An isoleucine in a short loop is the landmark of this site on UPF0251 protein ENM09_05515. Beside it lie another isoleucine and a leucine, with an arginine on one side and acidic residues on the other. The binder is a nanobody.

Target: MPRPRICRRVGFRPNVTYFKPAGMRIIDLDESILTVDEFEAVRLKDLLGLEQEECAKKMNISQPTFHRLIISARKKIADAIINGKAIKIEGGNFRFRR

Starting nanobody: QVQLVESGGGLVQAGGSLRLSCAASGFTFSTKPMYWYRQAPGKEREWVAAISPSGDRTRYADSVKGRFTISRDNAKNTVYLQMNSLKPEDTAVYYCNVRERRGGYSPIHYWGQGTQVTVSA

Numbering is sequential along each chain rather than by an antibody scheme. All structures and binding effects here are computed, not measured, and may be mistaken.

Initially, the nanobody's Pro33, Ala50, Ser52 and Arg59 surround target Ile27. Its Thr31 forms a backbone hydrogen bond with target Glu31, Lys32 pairs with target Asp30, and CDR3 reaches target Asn83. Each candidate makes replacements in the parent sequence, the best nanobody so far, and is compared with it.

## Candidate 1

What does arginine 99 to threonine do in CDR3?

Prediction: The modelled interaction is essentially unchanged. Both side chains only graze target Asp30, so the charge seems to contribute little here. The parent sequence stays.

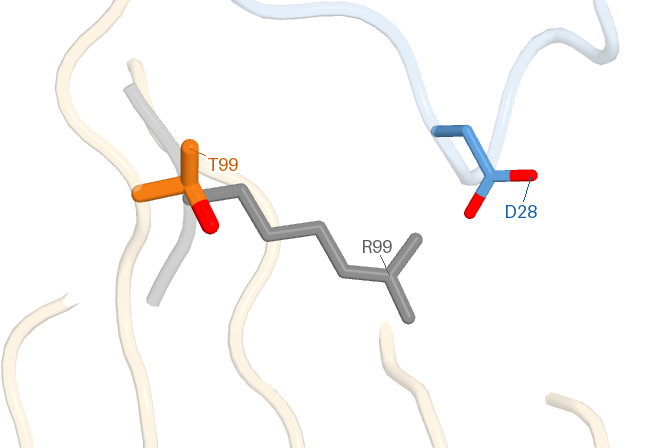
Arginine 99 to threonine near target Asp28, with old side chains gray, new ones orange and target residues blue. Dashes in these pictures mark polar contacts in a single prediction; a bond that most other predictions lack is treated as absent in the text.

## Candidate 2

How does serine 52 to phenylalanine fare in CDR2?

Prediction: It comes out far behind and is dropped. Serine rests against target Ile27, whereas the variant has no reliable placement. The ring probably needs more room than is available.

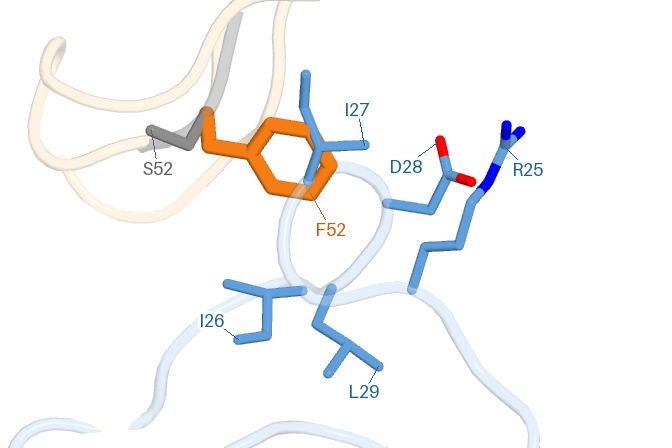
Serine 52 to phenylalanine, overlaid on the parent's pose by target residues Arg25 to Leu29.

## Candidate 3

What follows from arginine 59 to valine with arginine 101 to serine?

Prediction: Predicted affinity is about level, so neither is kept. Valine still touches target Ile27 and removes a like charge near Arg25. Ser101 trades a hydrogen bond to target Asp28's backbone for contact with Asn83, while Lys32 loses packing on Asp30. Gains and losses may cancel.

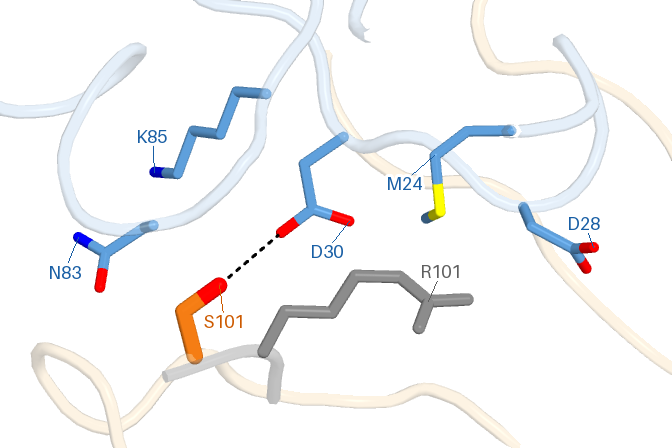
Arginine 101 to serine among target Met24, Asp28, Asp30, Asn83 and Lys85.

## Candidate 4

What about lysine 32 to histidine, isoleucine 51 to glutamate and arginine 101 to serine?

Prediction: The set is inferior by the score and is discarded. Its pose is uncertain. Ser101 was tolerated in Candidate 3, so suspicion falls on removing Lys32's salt bridge to target Asp30, or on placing a charge at position 51, near target Ile27.

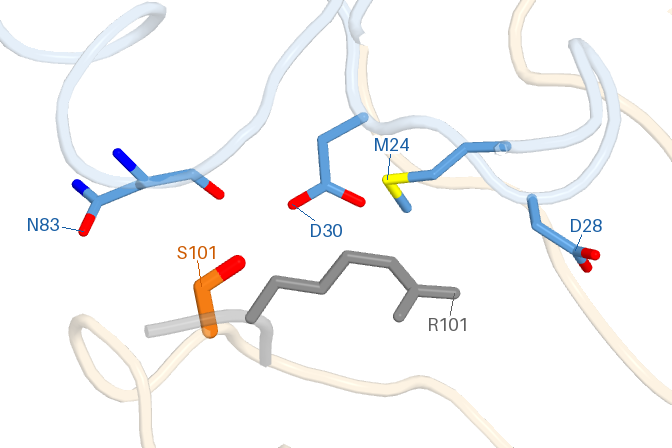
Arginine 101 to serine, overlaid on the parent's pose near target Met24, Asp28, Asp30 and Asn83.

## Candidate 5

How do serine 54 to leucine and arginine 99 to asparagine perform?

Prediction: The pair is predicted to bind much more weakly and is rejected. No dependable pose emerges. Ser54 has no steady target contact and Arg99 hardly any, so contacts do not explain the loss.

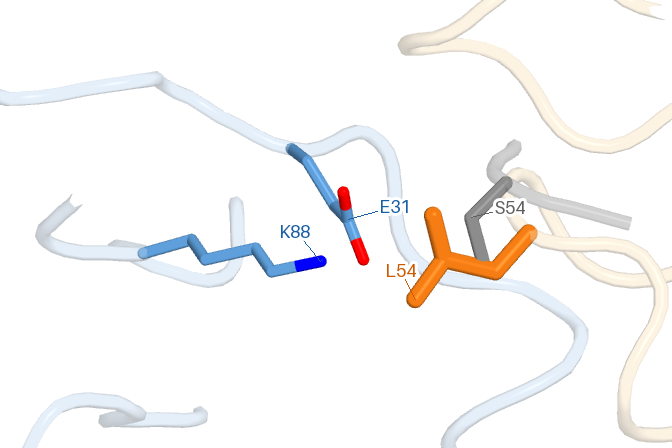
Serine 54 to leucine near target Glu31 and Lys88.

## Candidate 6

What comes of proline 53 to alanine, arginine 101 to lysine and arginine 102 to glutamine?

Prediction: The candidate ties, roughly, and the parent sequence remains. Alanine retains contact with target Glu31. Lys101 hydrogen-bonds to the target backbone at Asn83 and Gly84 instead of Asp28, and position 102 still just brushes Asn83. Lys32 again loses packing on target Asp30.

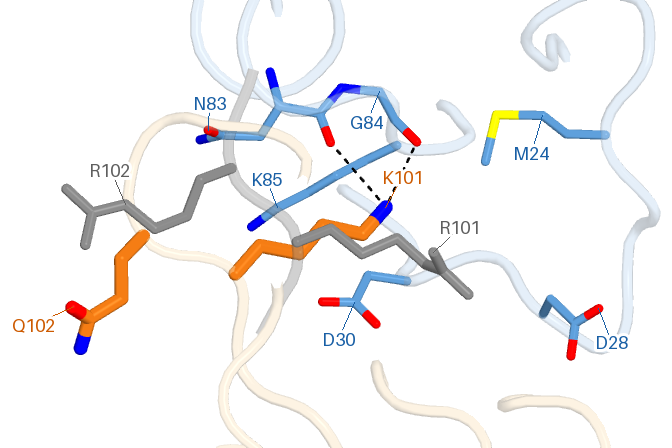
Arginine 101 to lysine and arginine 102 to glutamine near target Asp28, Asn83, Gly84 and Lys85.

## Candidate 7

Where do proline 33 to phenylalanine, arginine 99 to leucine and arginine 102 to glutamate lead?

Prediction: Predicted affinity is far lower, and none is retained. Pro33 nestles against target residues Ile27 to Asp30, but the variant cannot be placed with confidence. A bulky ring could crowd that loop, and losing positive charge beside an acidic site could also hurt.

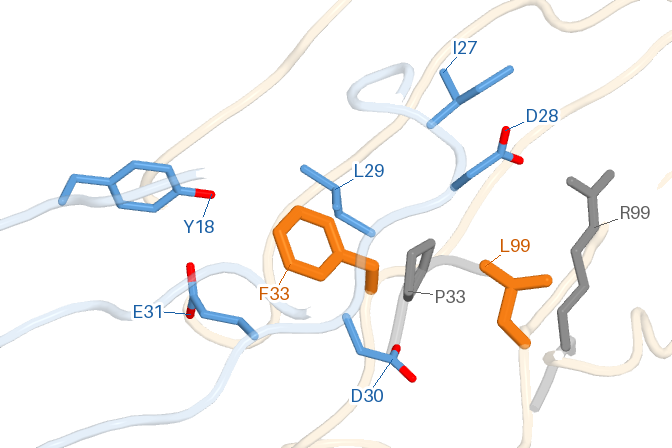
Proline 33 to phenylalanine and arginine 99 to leucine by target Tyr18 and Ile27 to Glu31.

## Candidate 8

What is the effect of proline 53 to lysine?

Prediction: The modelled interaction gets much weaker, so proline stays. It lies against target Glu31, yet offering an opposite charge yields no settled pose. Since alanine was tolerated in Candidate 6, lysine's length or charge is a likelier problem than losing proline.

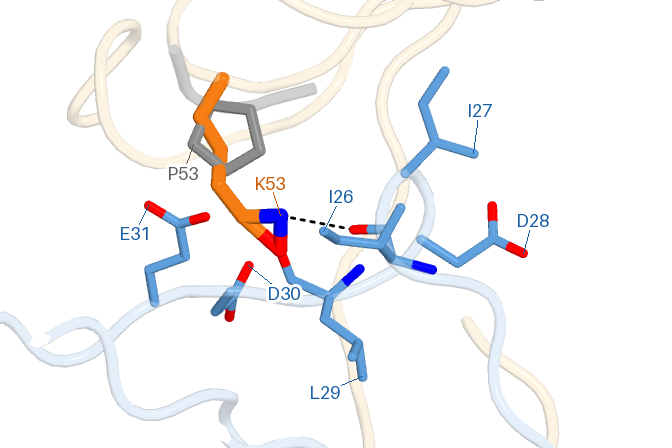
Proline 53 to lysine beside target residues Ile26 to Glu31.

## Candidate 9

How does serine 52 to tryptophan compare?

Prediction: It is far inferior by the score and is set aside. Serine's contact with target Ile27 gives way to an uncertain arrangement. As with phenylalanine, crowding is the likely cause.

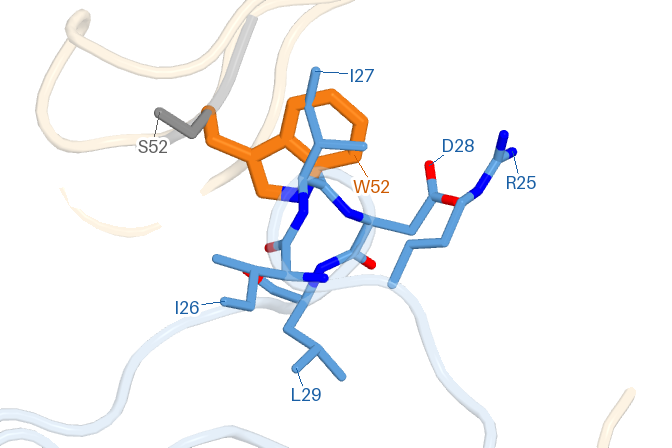
Serine 52 to tryptophan, overlaid on the parent's pose by target residues Arg25 to Leu29.

## Candidate 10

What happens with serine 54 to tyrosine?

Prediction: This comes out behind and is not kept. Serine has no lasting target contact, and the variant's position is unclear. Bulk may be unwelcome here, though no contact shows why.

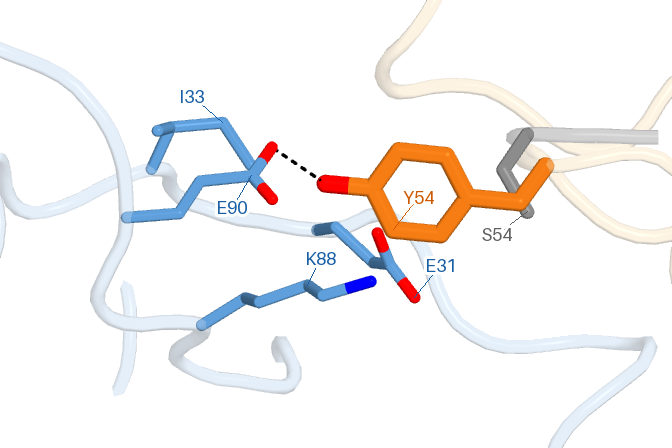
Serine 54 to tyrosine near target Glu31, Ile33, Lys88 and Glu90.

## Candidate 11

And serine 52 to glycine?

Prediction: It is predicted to bind more tightly and becomes the parent sequence. Direct contact with target Ile27 actually dwindles. Removing the side chain may let the surrounding residues settle against the loop, which fits the results with large rings.

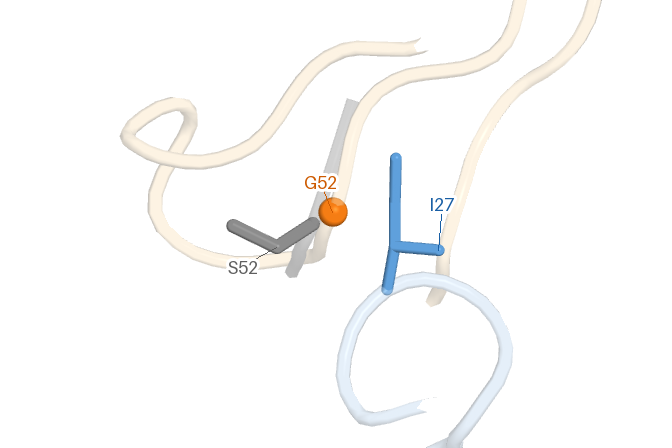
Serine 52 to glycine beside target Ile27.

## Candidate 12

What do proline 53 to valine and arginine 101 to leucine bring?

Prediction: Predicted affinity is higher, and both carry forward. Valine keeps the contact with target Glu31. Arg101, lying against target Met24 in this parent, gives way to a leucine against Asn83 and Lys85, plausibly an easier neighbour for that lysine. Ala50 gains contact with target Ile27 as Pro33 loses it, Arg99 hydrogen-bonds to Asp28's backbone, and Lys32 nears the like-charged Lys85. Neither replacement can take sole credit.

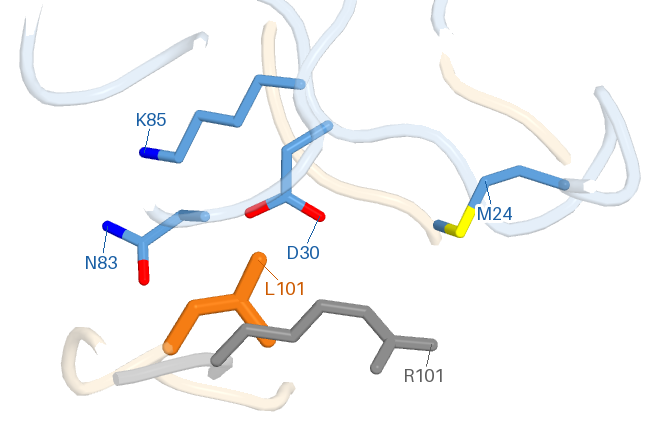
Arginine 101 to leucine among target Met24, Asp30, Asn83 and Lys85.

## Candidate 13

How do tyrosine 35 to arginine and arginine 59 to glycine fare?

Prediction: The modelled interaction gets weaker, so both are dropped. Position 35 swaps its hydrogen bond to target Asp28 for backbone bonds to Ile27 and Leu29 and a salt bridge with Asp30, while Gly59 leaves Ile27. The nanobody shifts, losing Thr31's backbone bond to target Glu31 and Lys32's salt bridge. The new bonds apparently fail to compensate.

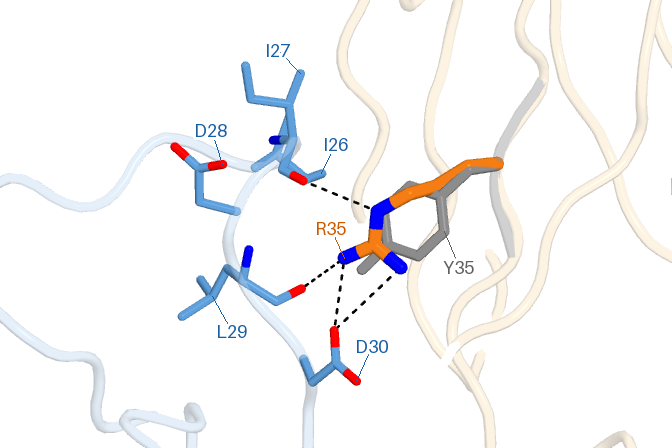
Tyrosine 35 to arginine by target residues Ile26 to Asp30, with the parent overlaid on the new pose.

## Candidate 14

What about alanine 50 to arginine with arginine 59 to serine?

Prediction: The pair falls far behind and is abandoned. Both original residues touch target Ile27, and the variant lacks a trustworthy pose. A long, charged side chain in alanine's place probably suits this hydrophobic contact poorly.

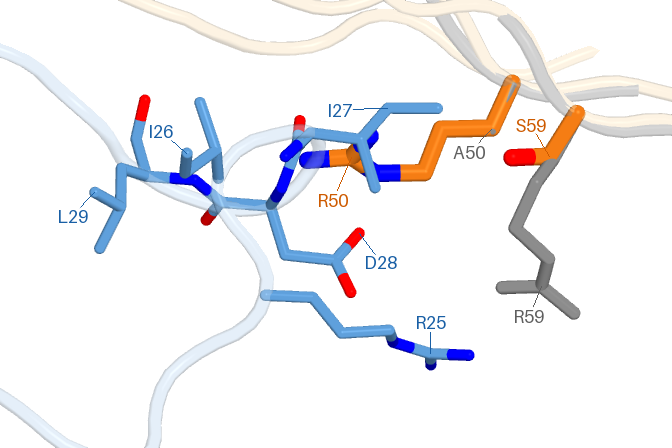
Alanine 50 to arginine and arginine 59 to serine, overlaid on the parent's pose by target residues Arg25 to Leu29.

## Candidate 15

What does threonine 58 to isoleucine do?

Prediction: Predicted affinity is much lower, so threonine remains. It only skims target Ile27, and the variant's placement is unresolved. The contacts leave this loss unexplained.

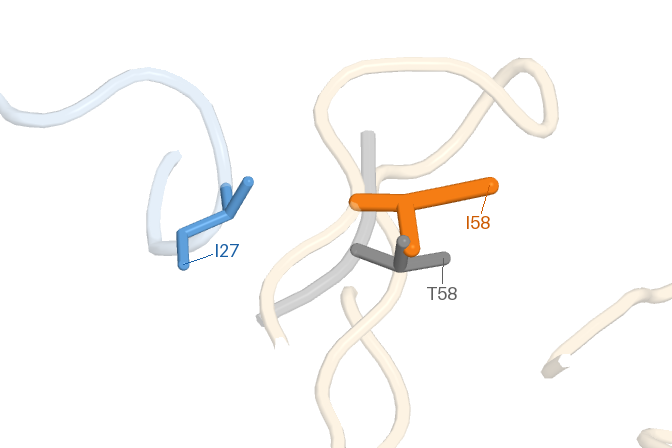
Threonine 58 to isoleucine near target Ile27.

## Candidate 16

What follows from alanine 50 to arginine, isoleucine 51 to leucine and leucine 101 to valine?

Prediction: The trio is far inferior by the score and is rejected. Arg50 still touches target Ile27, adding backbone bonds to Ile26 and Leu29 and a salt bridge with Glu31. Leu51 loses a faint contact with target Ile27, and Val101 keeps Asn83 but not Lys85. The nanobody moves and Thr31 again releases target Glu31. Arg50, shared with Candidate 14, is the main suspect.

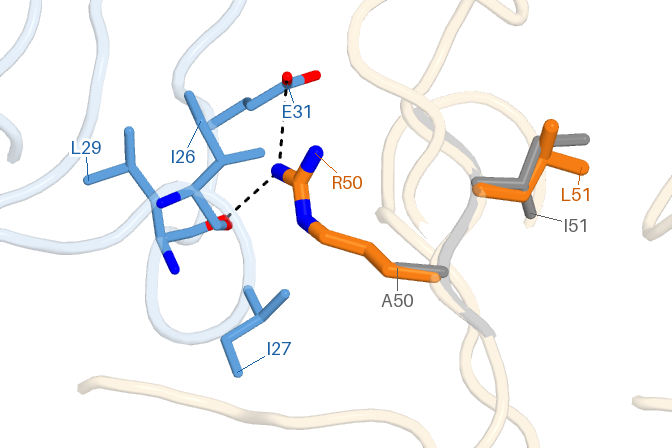
Alanine 50 to arginine and isoleucine 51 to leucine by target Ile26, Ile27, Leu29 and Glu31, with the parent overlaid on the new pose.

## Candidate 17

How do proline 33 to valine, glycine 52 to serine and serine 106 to glycine perform?

Prediction: They come out ahead and form the new parent sequence. Val33 reaches target Ile27 as well as Asp28 and Leu29, and makes a backbone hydrogen bond to Asp30. Unlike proline, valine has a backbone NH to donate, which may explain the gain, though it is not tested alone. The restored Ser52 touches target Ile26, and position 106 has no steady contact either way. Lys32 regains packing on target Asp30, while Tyr35 loses its bond to Asp28, Arg57 leaves Ile27 and Leu101 leaves Lys85.

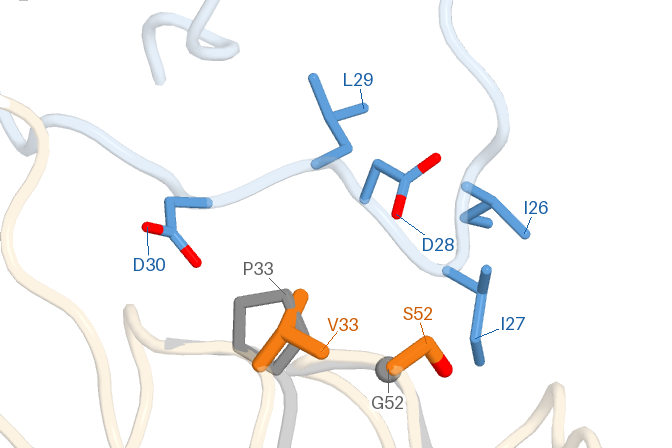
Proline 33 to valine and glycine 52 to serine against target residues Ile26 to Asp30.

## Candidate 18

What is the effect of isoleucine 51 to threonine?

Prediction: Modelled binding holds about steady, and isoleucine stays. Either residue makes only marginal contact with target Ile27, so little seems at stake.

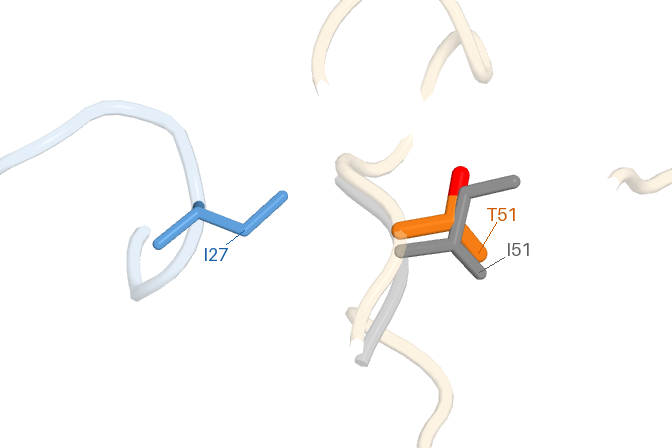
Isoleucine 51 to threonine near target Ile27.

## What the predictions favor

Candidate 17 is the best overall, differing from the start by Val33, Val53, Leu101 and Gly106. It is predicted to bind far more tightly than the start, although its modelled interface is only moderately certain.

Final nanobody: QVQLVESGGGLVQAGGSLRLSCAASGFTFSTKVMYWYRQAPGKEREWVAAISVSGDRTRYADSVKGRFTISRDNAKNTVYLQMNSLKPEDTAVYYCNVRELRGGYGPIHYWGQGTQVTVSA

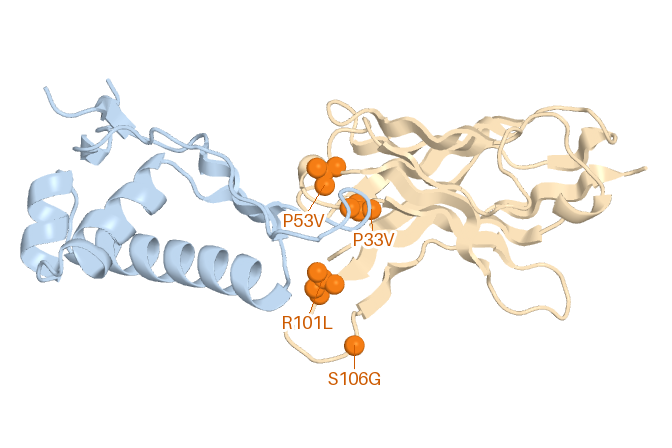
The final complex, with the target pale blue, the nanobody pale orange and side chains that differ from the start as orange spheres.

The predictions favor a close fit along the target's loop, with backbone hydrogen bonds from Thr31 to target Glu31 and from Val33 to target Asp30. Positive side chains at nanobody positions 32 and 99 pair with that aspartate. Compact residues suit the centre: alanine at 50 against target Ile27, serine or glycine at 52, and valine at 53 against target Glu31. Position 101 accepts varied chemistry, with leucine joining Gly103 at target Asn83 in the best design.

They disfavor aromatic rings at nanobody positions 52 and 54, lysine at 53 and isoleucine at 58. Combinations containing phenylalanine at 33 or arginine at 35 or 50 also lose ground. Above all, they argue against new salt bridges that come at the cost of the backbone pairing between Thr31 and target Glu31.